Reading a charged, patchy face on a hydrogenase formation chaperone

The target is a HypC/HybG/HupF family hydrogenase formation chaperone from a Candidatus Woesearchaeota archaeon, a small protein that may be shown here as only one domain. The face in question is awkward chemically. Basic residues (Lys11, Lys14, Arg26, Lys27) sit among acidic ones (Glu13, Glu31), with greasy patches at Phe16, Phe47 and Ile49 and small or polar residues such as Ala28, Ser29 and Gln46 between them. A binder has to pair the charges correctly and still find enough nonpolar surface to hold on to.

Target: MCLAIPGKVVKVEKGFATIDYSGEQRKASTELVDVDAGDYVIVQAQFIIQKIPEKEAIEAIKVWQDKK

The binder is an antibody Fv. H: marks its heavy chain and L: its light chain, each numbered sequentially from its first residue; residues without a prefix belong to the target. Its third heavy-chain loop, CDR-H3, carries a run of six aspartates, H:Asp102 to H:Asp107. The model gave no trustworthy placement of this starting antibody on the target.

Starting binder: VH: QVQLVQSGGGVVQPRRSLRLSCAASGFTFSNSWMHWVRQAPGKGLEWVAVISSDGSEKYYADSVKGRFTVSRDNSKNTLYLQMNSLRAEDTSVYYCARVRGDDDDDDLSQGPLETWGQGTLVTVSS VL: QPVLTQPPSASGSPGQRVTISCSGSSSNDGAMIVNWYQQLPGTAPKLLIYSSKYRHSGVPDRFSGSKSGTSASLAISGLQSEDEAVYYCAASFRSLPGRVVFGGGTKLTVL

Structure prediction before any mutation:
Amino acid sequence: MCLAIPGKVVKVEKGFATIDYSGEQRKASTELVDVDAGDYVIVQAQFIIQKIPEKEAIEAIKVWQDKK
Amino acid sequence: QVQLVQSGGGVVQPRRSLRLSCAASGFTFSNSWMHWVRQAPGKGLEWVAVISSDGSEKYYADSVKGRFTVSRDNSKNTLYLQMNSLRAEDTSVYYCARVRGDDDDDDLSQGPLETWGQGTLVTVSS
Amino acid sequence: QPVLTQPPSASGSPGQRVTISCSGSSSNDGAMIVNWYQQLPGTAPKLLIYSSKYRHSGVPDRFSGSKSGTSASLAISGLQSEDEAVYYCAASFRSLPGRVVFGGGTKLTVL
Repeated sequence: MCLAIPGKVVKVEKGFATIDYSGEQRKASTELVDVDAGDYVIVQAQFIIQKIPEKEAIEAIKVWQDKK
Repeated sequence: QVQLVQSGGGVVQPRRSLRLSCAASGFTFSNSWMHWVRQAPGKGLEWVAVISSDGSEKYYADSVKGRFTVSRDNSKNTLYLQMNSLRAEDTSVYYCARVRGDDDDDDLSQGPLETWGQGTLVTVSS
Repeated sequence: QPVLTQPPSASGSPGQRVTISCSGSSSNDGAMIVNWYQQLPGTAPKLLIYSSKYRHSGVPDRFSGSKSGTSASLAISGLQSEDEAVYYCAASFRSLPGRVVFGGGTKLTVL
């Protein structure tokens, strides 16, 4: 199964958060996991399912980018 | 103004076909997921089908799977429902509905049905 | 298939508070987003509450919603005669992407 790429929470609104993926933003539901701006998250089927510690998230994003 | 104007209903015999249309205006149609929802006379709402903004994903209720096809033409801002092999239990008012999105390019599949068409009656009767 | 259960009817007098329940099956993961729709007689449904508790634009603040686990509730305070309608809960689920499940509807009578 492919690893999901972490995204960074930019803002939290009414039931949804805006998630940044290296400049591309998408929304996901906060129904399962409470988040704050600056958190790194995994999203599945437009639900935030997990928060990822910043260090691990940055490393995962870097590995993905280096695979060019 | 955001508006969905429906057409194509009528009375048809069982096992015949009918195509419903839903013309959209006042929003960027190609950014919105669209649904069909039906309501039999005196009954509740029943979800029928959904189509993604670019048409690449389609999902159907079990009651219509294999008989109904949802489609869209983004160049004409129009949603369609092709209904084949019609049965008496398909008699309903059919509504098209637009999933709420902000004006961004968000492809929000899990959003509410913000805008509804006026409904089109389909009667399947011999 | 998930089922959303609503009482078939509810009633209240003008000025009272009425609540309408919406219960999902706990056998399906409780990851769901609940919306509420109002249907006045002879008209299309319209959105009232989205994401369990947020009012759609133009909806009076006497309408409110809440959710706990797999159960949701719509409350109408200060009940008015024009609130007489059928109210539907509807949900989308993480396990059923793109799909919507409607409750059976609750016919609200204003006495």

Structures and outcomes alike were computed, and no binding was ever tested at the bench.

The first mutant carried two light-chain swaps, L:Ala31Pro in CDR-L1 and L:Phe93Ser in CDR-L3. Here's my read on the pair: probably a loss in affinity. The parent sequence stayed as it was. Neither version was placed reliably, so there were no contacts to compare. Proline stiffens a backbone and serine gives up an aromatic ring, so either swap might have hurt, but they were not tested apart.

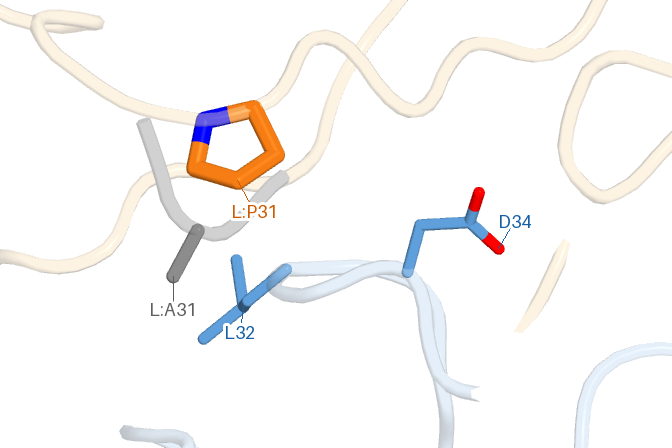
Close-up of L:Ala31Pro near target residues Leu32 and Asp34, with the old binder laid onto the new pose; the old side chain is gray, the new one orange and the target blue. These views use one predicted model apiece and draw its polar contacts as dashes; some don't hold up in repeat predictions, and the text doesn't count them.

The next mutant carried L:Ser52Thr, in CDR-L2. With this swap the target was modelled as associating less readily than with the parent sequence, which was kept. Threonine retains serine's hydroxyl and adds only a methyl group. With no dependable pose before or after, the contacts could not say why so small a change mattered.

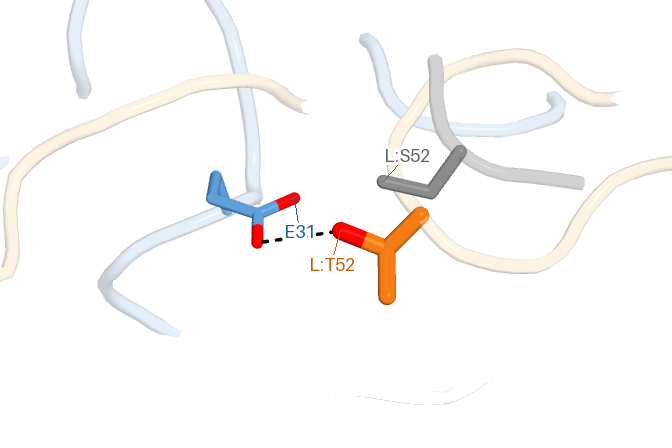
Close-up of L:Ser52Thr, with target residue Glu31 drawn.

L:Ala31Leu returned to CDR-L1. For binding to the target, this swap was predicted to be detrimental, and alanine stayed in the parent sequence. Again neither pose could be trusted. Leucine is much bulkier than alanine, so crowding is a plausible inference, and it would also fit the proline mutant at this position.

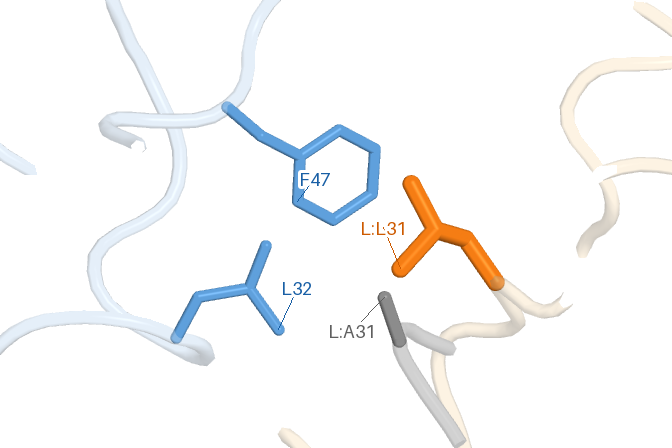
Close-up of L:Ala31Leu, with target residues Leu32 and Phe47 drawn.

L:Met32Arg, one position along in CDR-L1, is worth a look, because it was predicted to impair binding to the target. The parent sequence kept its methionine. The swap replaced a neutral, greasy side chain with a long, positively charged one. No reliable contacts were available on either side of the change, but repulsion from a face already rich in lysine and arginine may have contributed.

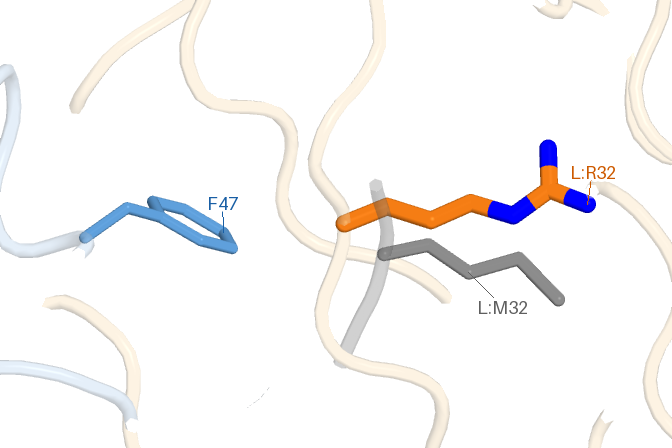
Close-up of L:Met32Arg, with target residue Phe47 drawn.

The following mutant combined H:Leu108Thr, in CDR-H3, with L:Met32Asn, in CDR-L1. Binding of the target after these two swaps was predicted to deteriorate, and neither was carried forward. Each exchanged a greasy side chain for a smaller polar one, so lost nonpolar surface is a reasonable suspicion. The model offered no firm contacts to confirm it, and the pair leaves open which swap was responsible.

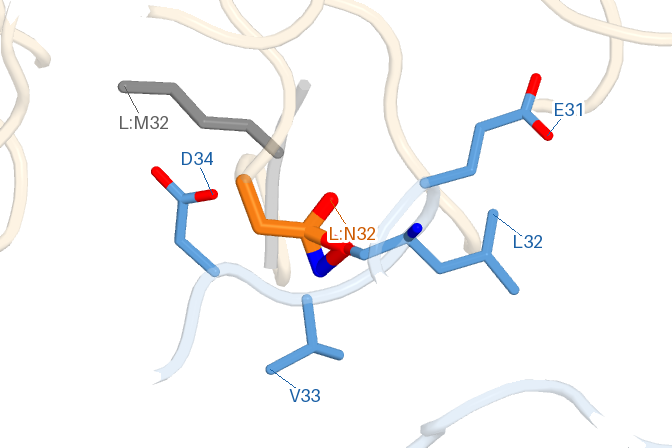
Close-up of L:Met32Asn near target residues Glu31, Leu32, Val33 and Asp34, with the old binder laid onto the new pose.

L:Ser52Lys put a long, positively charged side chain at the CDR-L2 position where threonine had been tried. Here's my read on it: probably no real difference. Serine remained in the parent sequence. Lysine could in principle attract a nearby acid, but with no settled pose for either version, nothing showed whether it did.

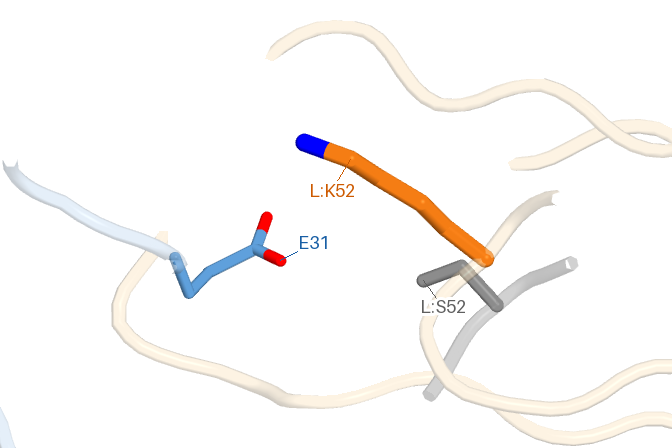
Close-up of L:Ser52Lys, with target residue Glu31 drawn.

H:Leu108Phe changed the residue just after the aspartate run in CDR-H3. With this swap the target was expected to associate more readily than with the parent sequence, so phenylalanine was carried forward. The leucine version had no trusted contacts; in the new model, H:Phe108 lay against the target's Lys27, Ala28 and Gln46. The likely reason is that a broad aromatic ring covers more of this mixed surface than leucine can.

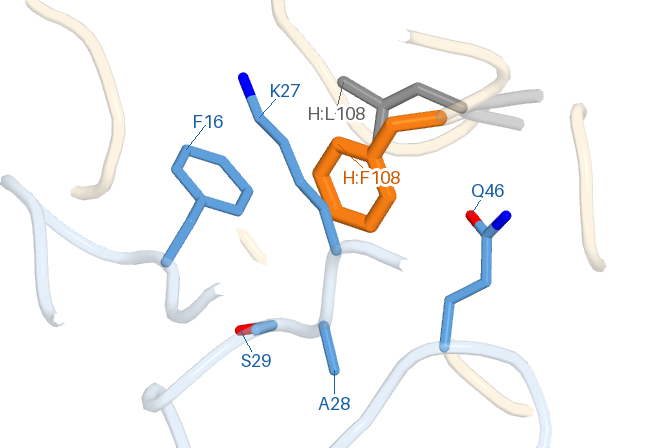
Close-up of H:Leu108Phe, with target residues Phe16, Lys27, Ala28, Ser29 and Gln46 drawn.

Two CDR-H3 swaps then came together on that new parent: H:Gly101Asn, just before the aspartates, and H:Gln110Leu, two residues after H:Phe108. For binding to the target, the pair was predicted to be beneficial, and both swaps joined the parent sequence. Position 101 had no lasting contact with the target before or after. H:Gln110 had rested against Gln46 and Phe47 and made a backbone hydrogen bond to Gln46; H:Leu110 kept the packing but not that bond. A greasy leucine suits Phe47, which may have helped, but the credit cannot be divided between the two swaps.

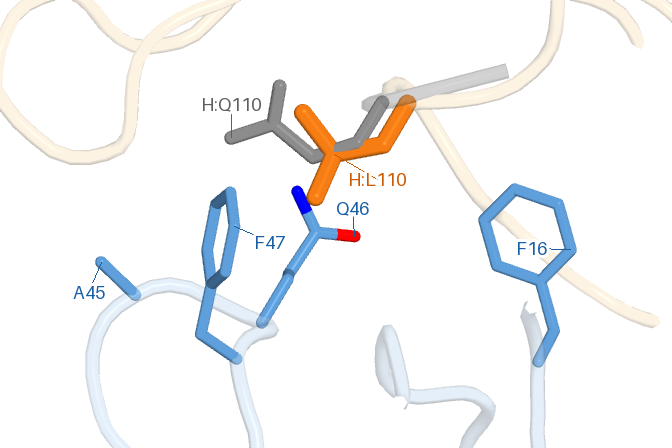
Close-up of H:Gln110Leu, with target residues Phe16, Ala45, Gln46 and Phe47 drawn.

L:Tyr54Leu, in CDR-L2, is worth a look, because it was predicted to impair binding to the target severely. Tyrosine stayed. In the parent sequence L:Tyr54 lay against the target's Lys14; with leucine, the model lost its reliable placement altogether. Leucine is still nonpolar, so the inference is that this spot needs tyrosine's larger aromatic side chain, not just any greasy one.

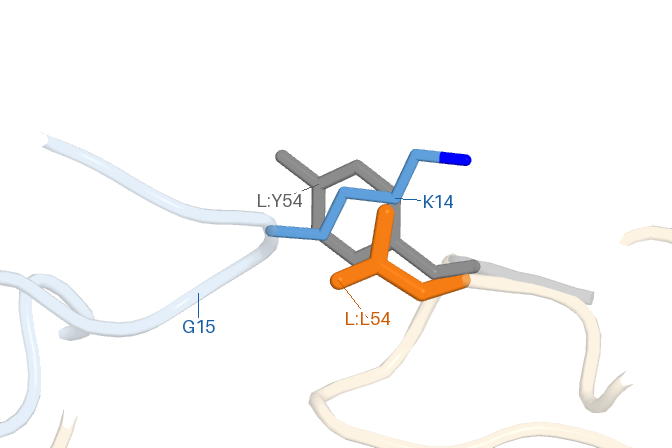
Close-up of L:Tyr54Leu near target residues Lys14 and Gly15, with the mutant laid onto the earlier design's pose.

H:Phe108Glu went back to the position after the aspartates. Binding of the target after this swap was predicted to deteriorate sharply, and phenylalanine was retained. H:Phe108 had been touching Phe16, Lys27, Ala28 and Gln46, and the glutamate version had no credible pose. Glutamate could have attracted Lys27, but any such pull evidently did not make up for the lost aromatic surface in the model.

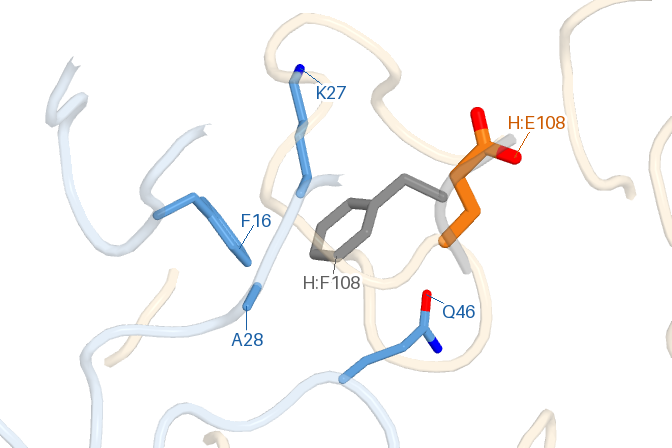
Close-up of H:Phe108Glu near target residues Phe16, Lys27, Ala28 and Gln46, with the mutant laid onto the earlier design's pose.

L:Ile33Val trimmed a nonpolar side chain in CDR-L1. Here's my read on it: probably no real difference. The parent sequence kept isoleucine. L:Ile33 had packed against the target's Ser29 and Phe47; the shorter valine gave up Ser29 but held on to Phe47. Keeping that greasy contact probably explains why so little changed.

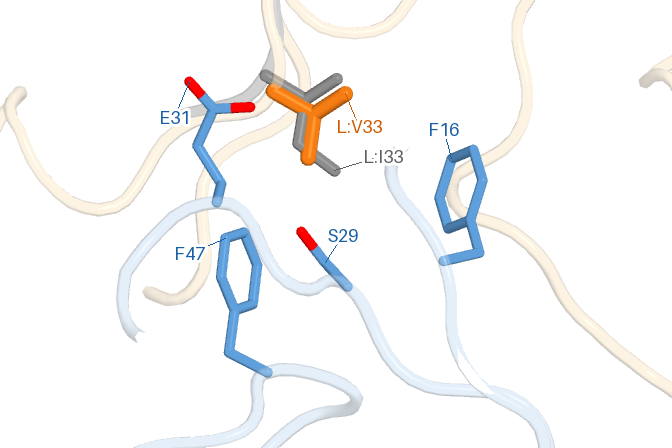
Close-up of L:Ile33Val, with target residues Phe16, Ser29, Glu31 and Phe47 drawn.

L:Met32Tyr placed an aromatic residue next door in CDR-L1. With this swap the target was predicted to associate about as readily as with the parent sequence, which was left unchanged. Both the methionine and the tyrosine only grazed Glu31 and Phe47, so a small effect makes sense. Elsewhere, H:Asp102 no longer sat close to the like-charged Glu13, yet that apparent relief brought no clear benefit.

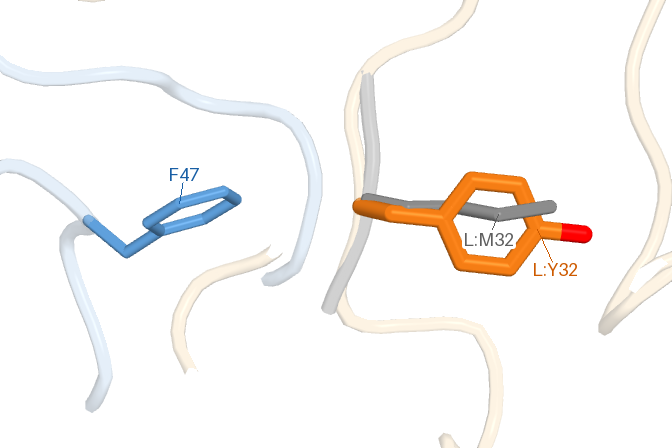
Close-up of L:Met32Tyr, with target residue Phe47 drawn.

H:Ser109Tyr enlarged the residue between H:Phe108 and H:Leu110 in CDR-H3. For binding to the target, this swap was predicted to be strongly beneficial, and tyrosine entered the parent sequence. H:Ser109 had made hydrogen bonds to Gln46 through both its backbone and its side chain. H:Tyr109 kept the backbone bond, packed against Gln46 and used its side chain to bond to the backbone of Ala45. Tyrosine offers a broad ring as well as a hydroxyl, which probably suits this polar stretch. Around it, H:Asp107 gained a backbone hydrogen bond to Gln46, L:Ile33 reached Glu31 and L:Tyr54 reached Gly15, while L:Arg94 lost its packing on Ala45.

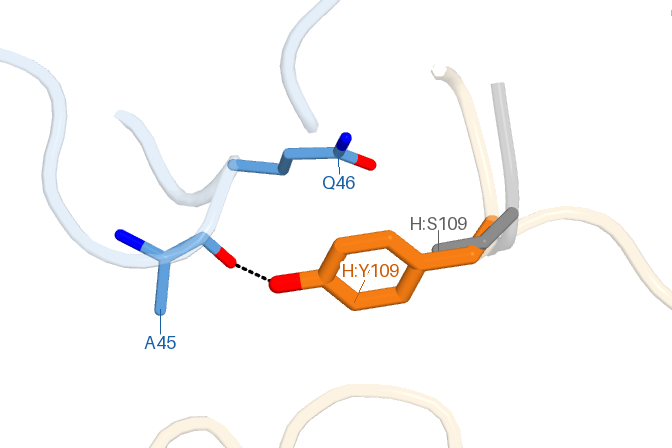
Close-up of H:Ser109Tyr, with target residues Ala45 and Gln46 drawn.

L:Ser52Asn tested the CDR-L2 serine again, now on the parent carrying H:Tyr109. This swap is worth a look, because it was predicted to impair binding to the target severely. Serine stayed. L:Ser52 had been hydrogen-bonded to Glu31, and the asparagine version had no dependable pose. Loss of that bond is a likely part of the story, but asparagine is also polar, and the contacts do not show why it could not substitute.

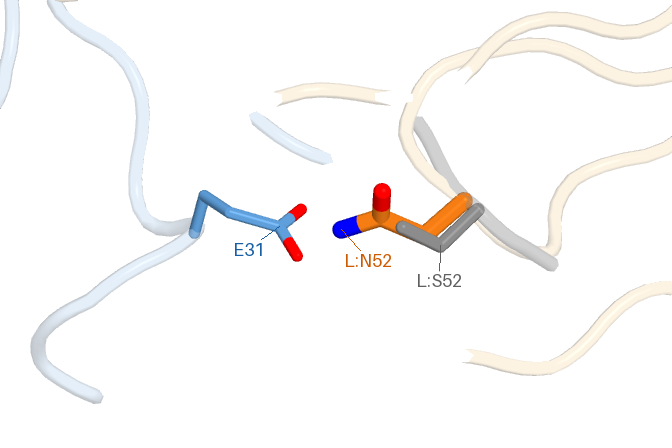
Close-up of L:Ser52Asn near target residue Glu31, with the mutant laid onto the earlier design's pose.

The next mutant paired H:Phe108Met, in CDR-H3, with L:Pro97Gly, in CDR-L3. Binding of the target after these swaps was predicted to deteriorate badly, and both were dropped. H:Phe108 had packed on Lys27 and Ala28, whereas L:Pro97 had made only a marginal contact with Ala45; the double mutant kept no reliable pose. Methionine is greasy but lacks an aromatic ring, which may matter here. Glycine also loosens a backbone, however, and the two effects were not separated.

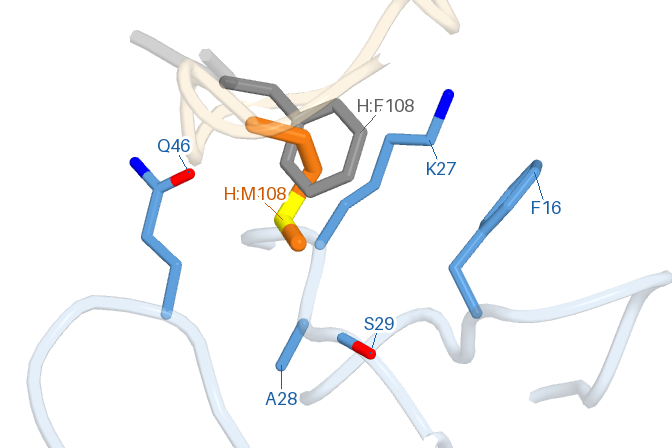
Close-up of H:Phe108Met near target residues Phe16, Lys27, Ala28, Ser29 and Gln46, with the mutant laid onto the earlier design's pose.

That was the last mutant. The best design overall was the parent sequence carrying H:Gly101Asn, H:Leu108Phe, H:Ser109Tyr and H:Gln110Leu, all in CDR-H3. It was predicted to bind far better than the starting antibody, though the model had only moderate confidence in its interface.

Final binder: VH: QVQLVQSGGGVVQPRRSLRLSCAASGFTFSNSWMHWVRQAPGKGLEWVAVISSDGSEKYYADSVKGRFTVSRDNSKNTLYLQMNSLRAEDTSVYYCARVRNDDDDDDFYLGPLETWGQGTLVTVSS VL: QPVLTQPPSASGSPGQRVTISCSGSSSNDGAMIVNWYQQLPGTAPKLLIYSSKYRHSGVPDRFSGSKSGTSASLAISGLQSEDEAVYYCAASFRSLPGRVVFGGGTKLTVL

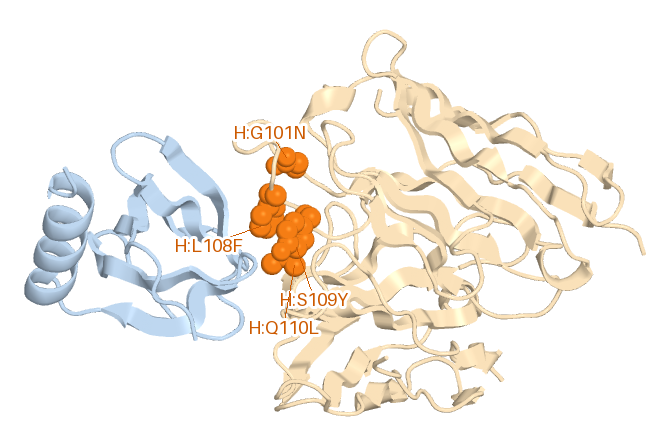
The whole final complex, with the target in pale blue, the binder in pale orange and the side chains that differ from the start shown as orange spheres.

What the predictions favor is a CDR-H3 that does two jobs. Its acids answer the target's basic patch: H:Asp105 and H:Asp106 form salt bridges with Arg26, and H:Asp105 also hydrogen-bonds to the backbone of Lys27. These acids were never varied, so their value is read from the final model alone. Not every aspartate is well placed, since H:Asp102 sits near Glu13, a like charge. Just beyond them, position 108 favors a large aromatic side chain over Lys27 and Ala28: phenylalanine outranked leucine, and glutamate was strongly disfavored. Threonine and methionine also fared poorly there, but each came with a second swap. Position 109 favors tyrosine over serine, to cover Gln46 and bond to the backbone of Ala45. Leucine at 110 fits against Gln46 and Phe47, though its benefit was never separated from that of H:Asn101.

The light chain supports the other side. L:Tyr54, against Lys14 and Gly15, should stay aromatic, since leucine was predicted to be very costly. L:Ser52, bonded to Glu31, is best left as serine: asparagine and threonine ranked lower, and lysine, tried only before there was a trusted pose, gained nothing. L:Lys67 forms a salt bridge with Glu31, so a positive charge fits there, although it was not tested. Position 33 needs a modest nonpolar side chain to meet Phe47, and isoleucine and valine served about equally. Position 31 favors small alanine, which touches Leu32, over bulkier leucine. Position 32 tolerates methionine or tyrosine, but arginine looks unwise. In short, the predictions favor acids facing Arg26, aromatic side chains over the lysines and Gln46, and compact nonpolar residues near Phe47. They caution against trading those aromatics for smaller or charged side chains.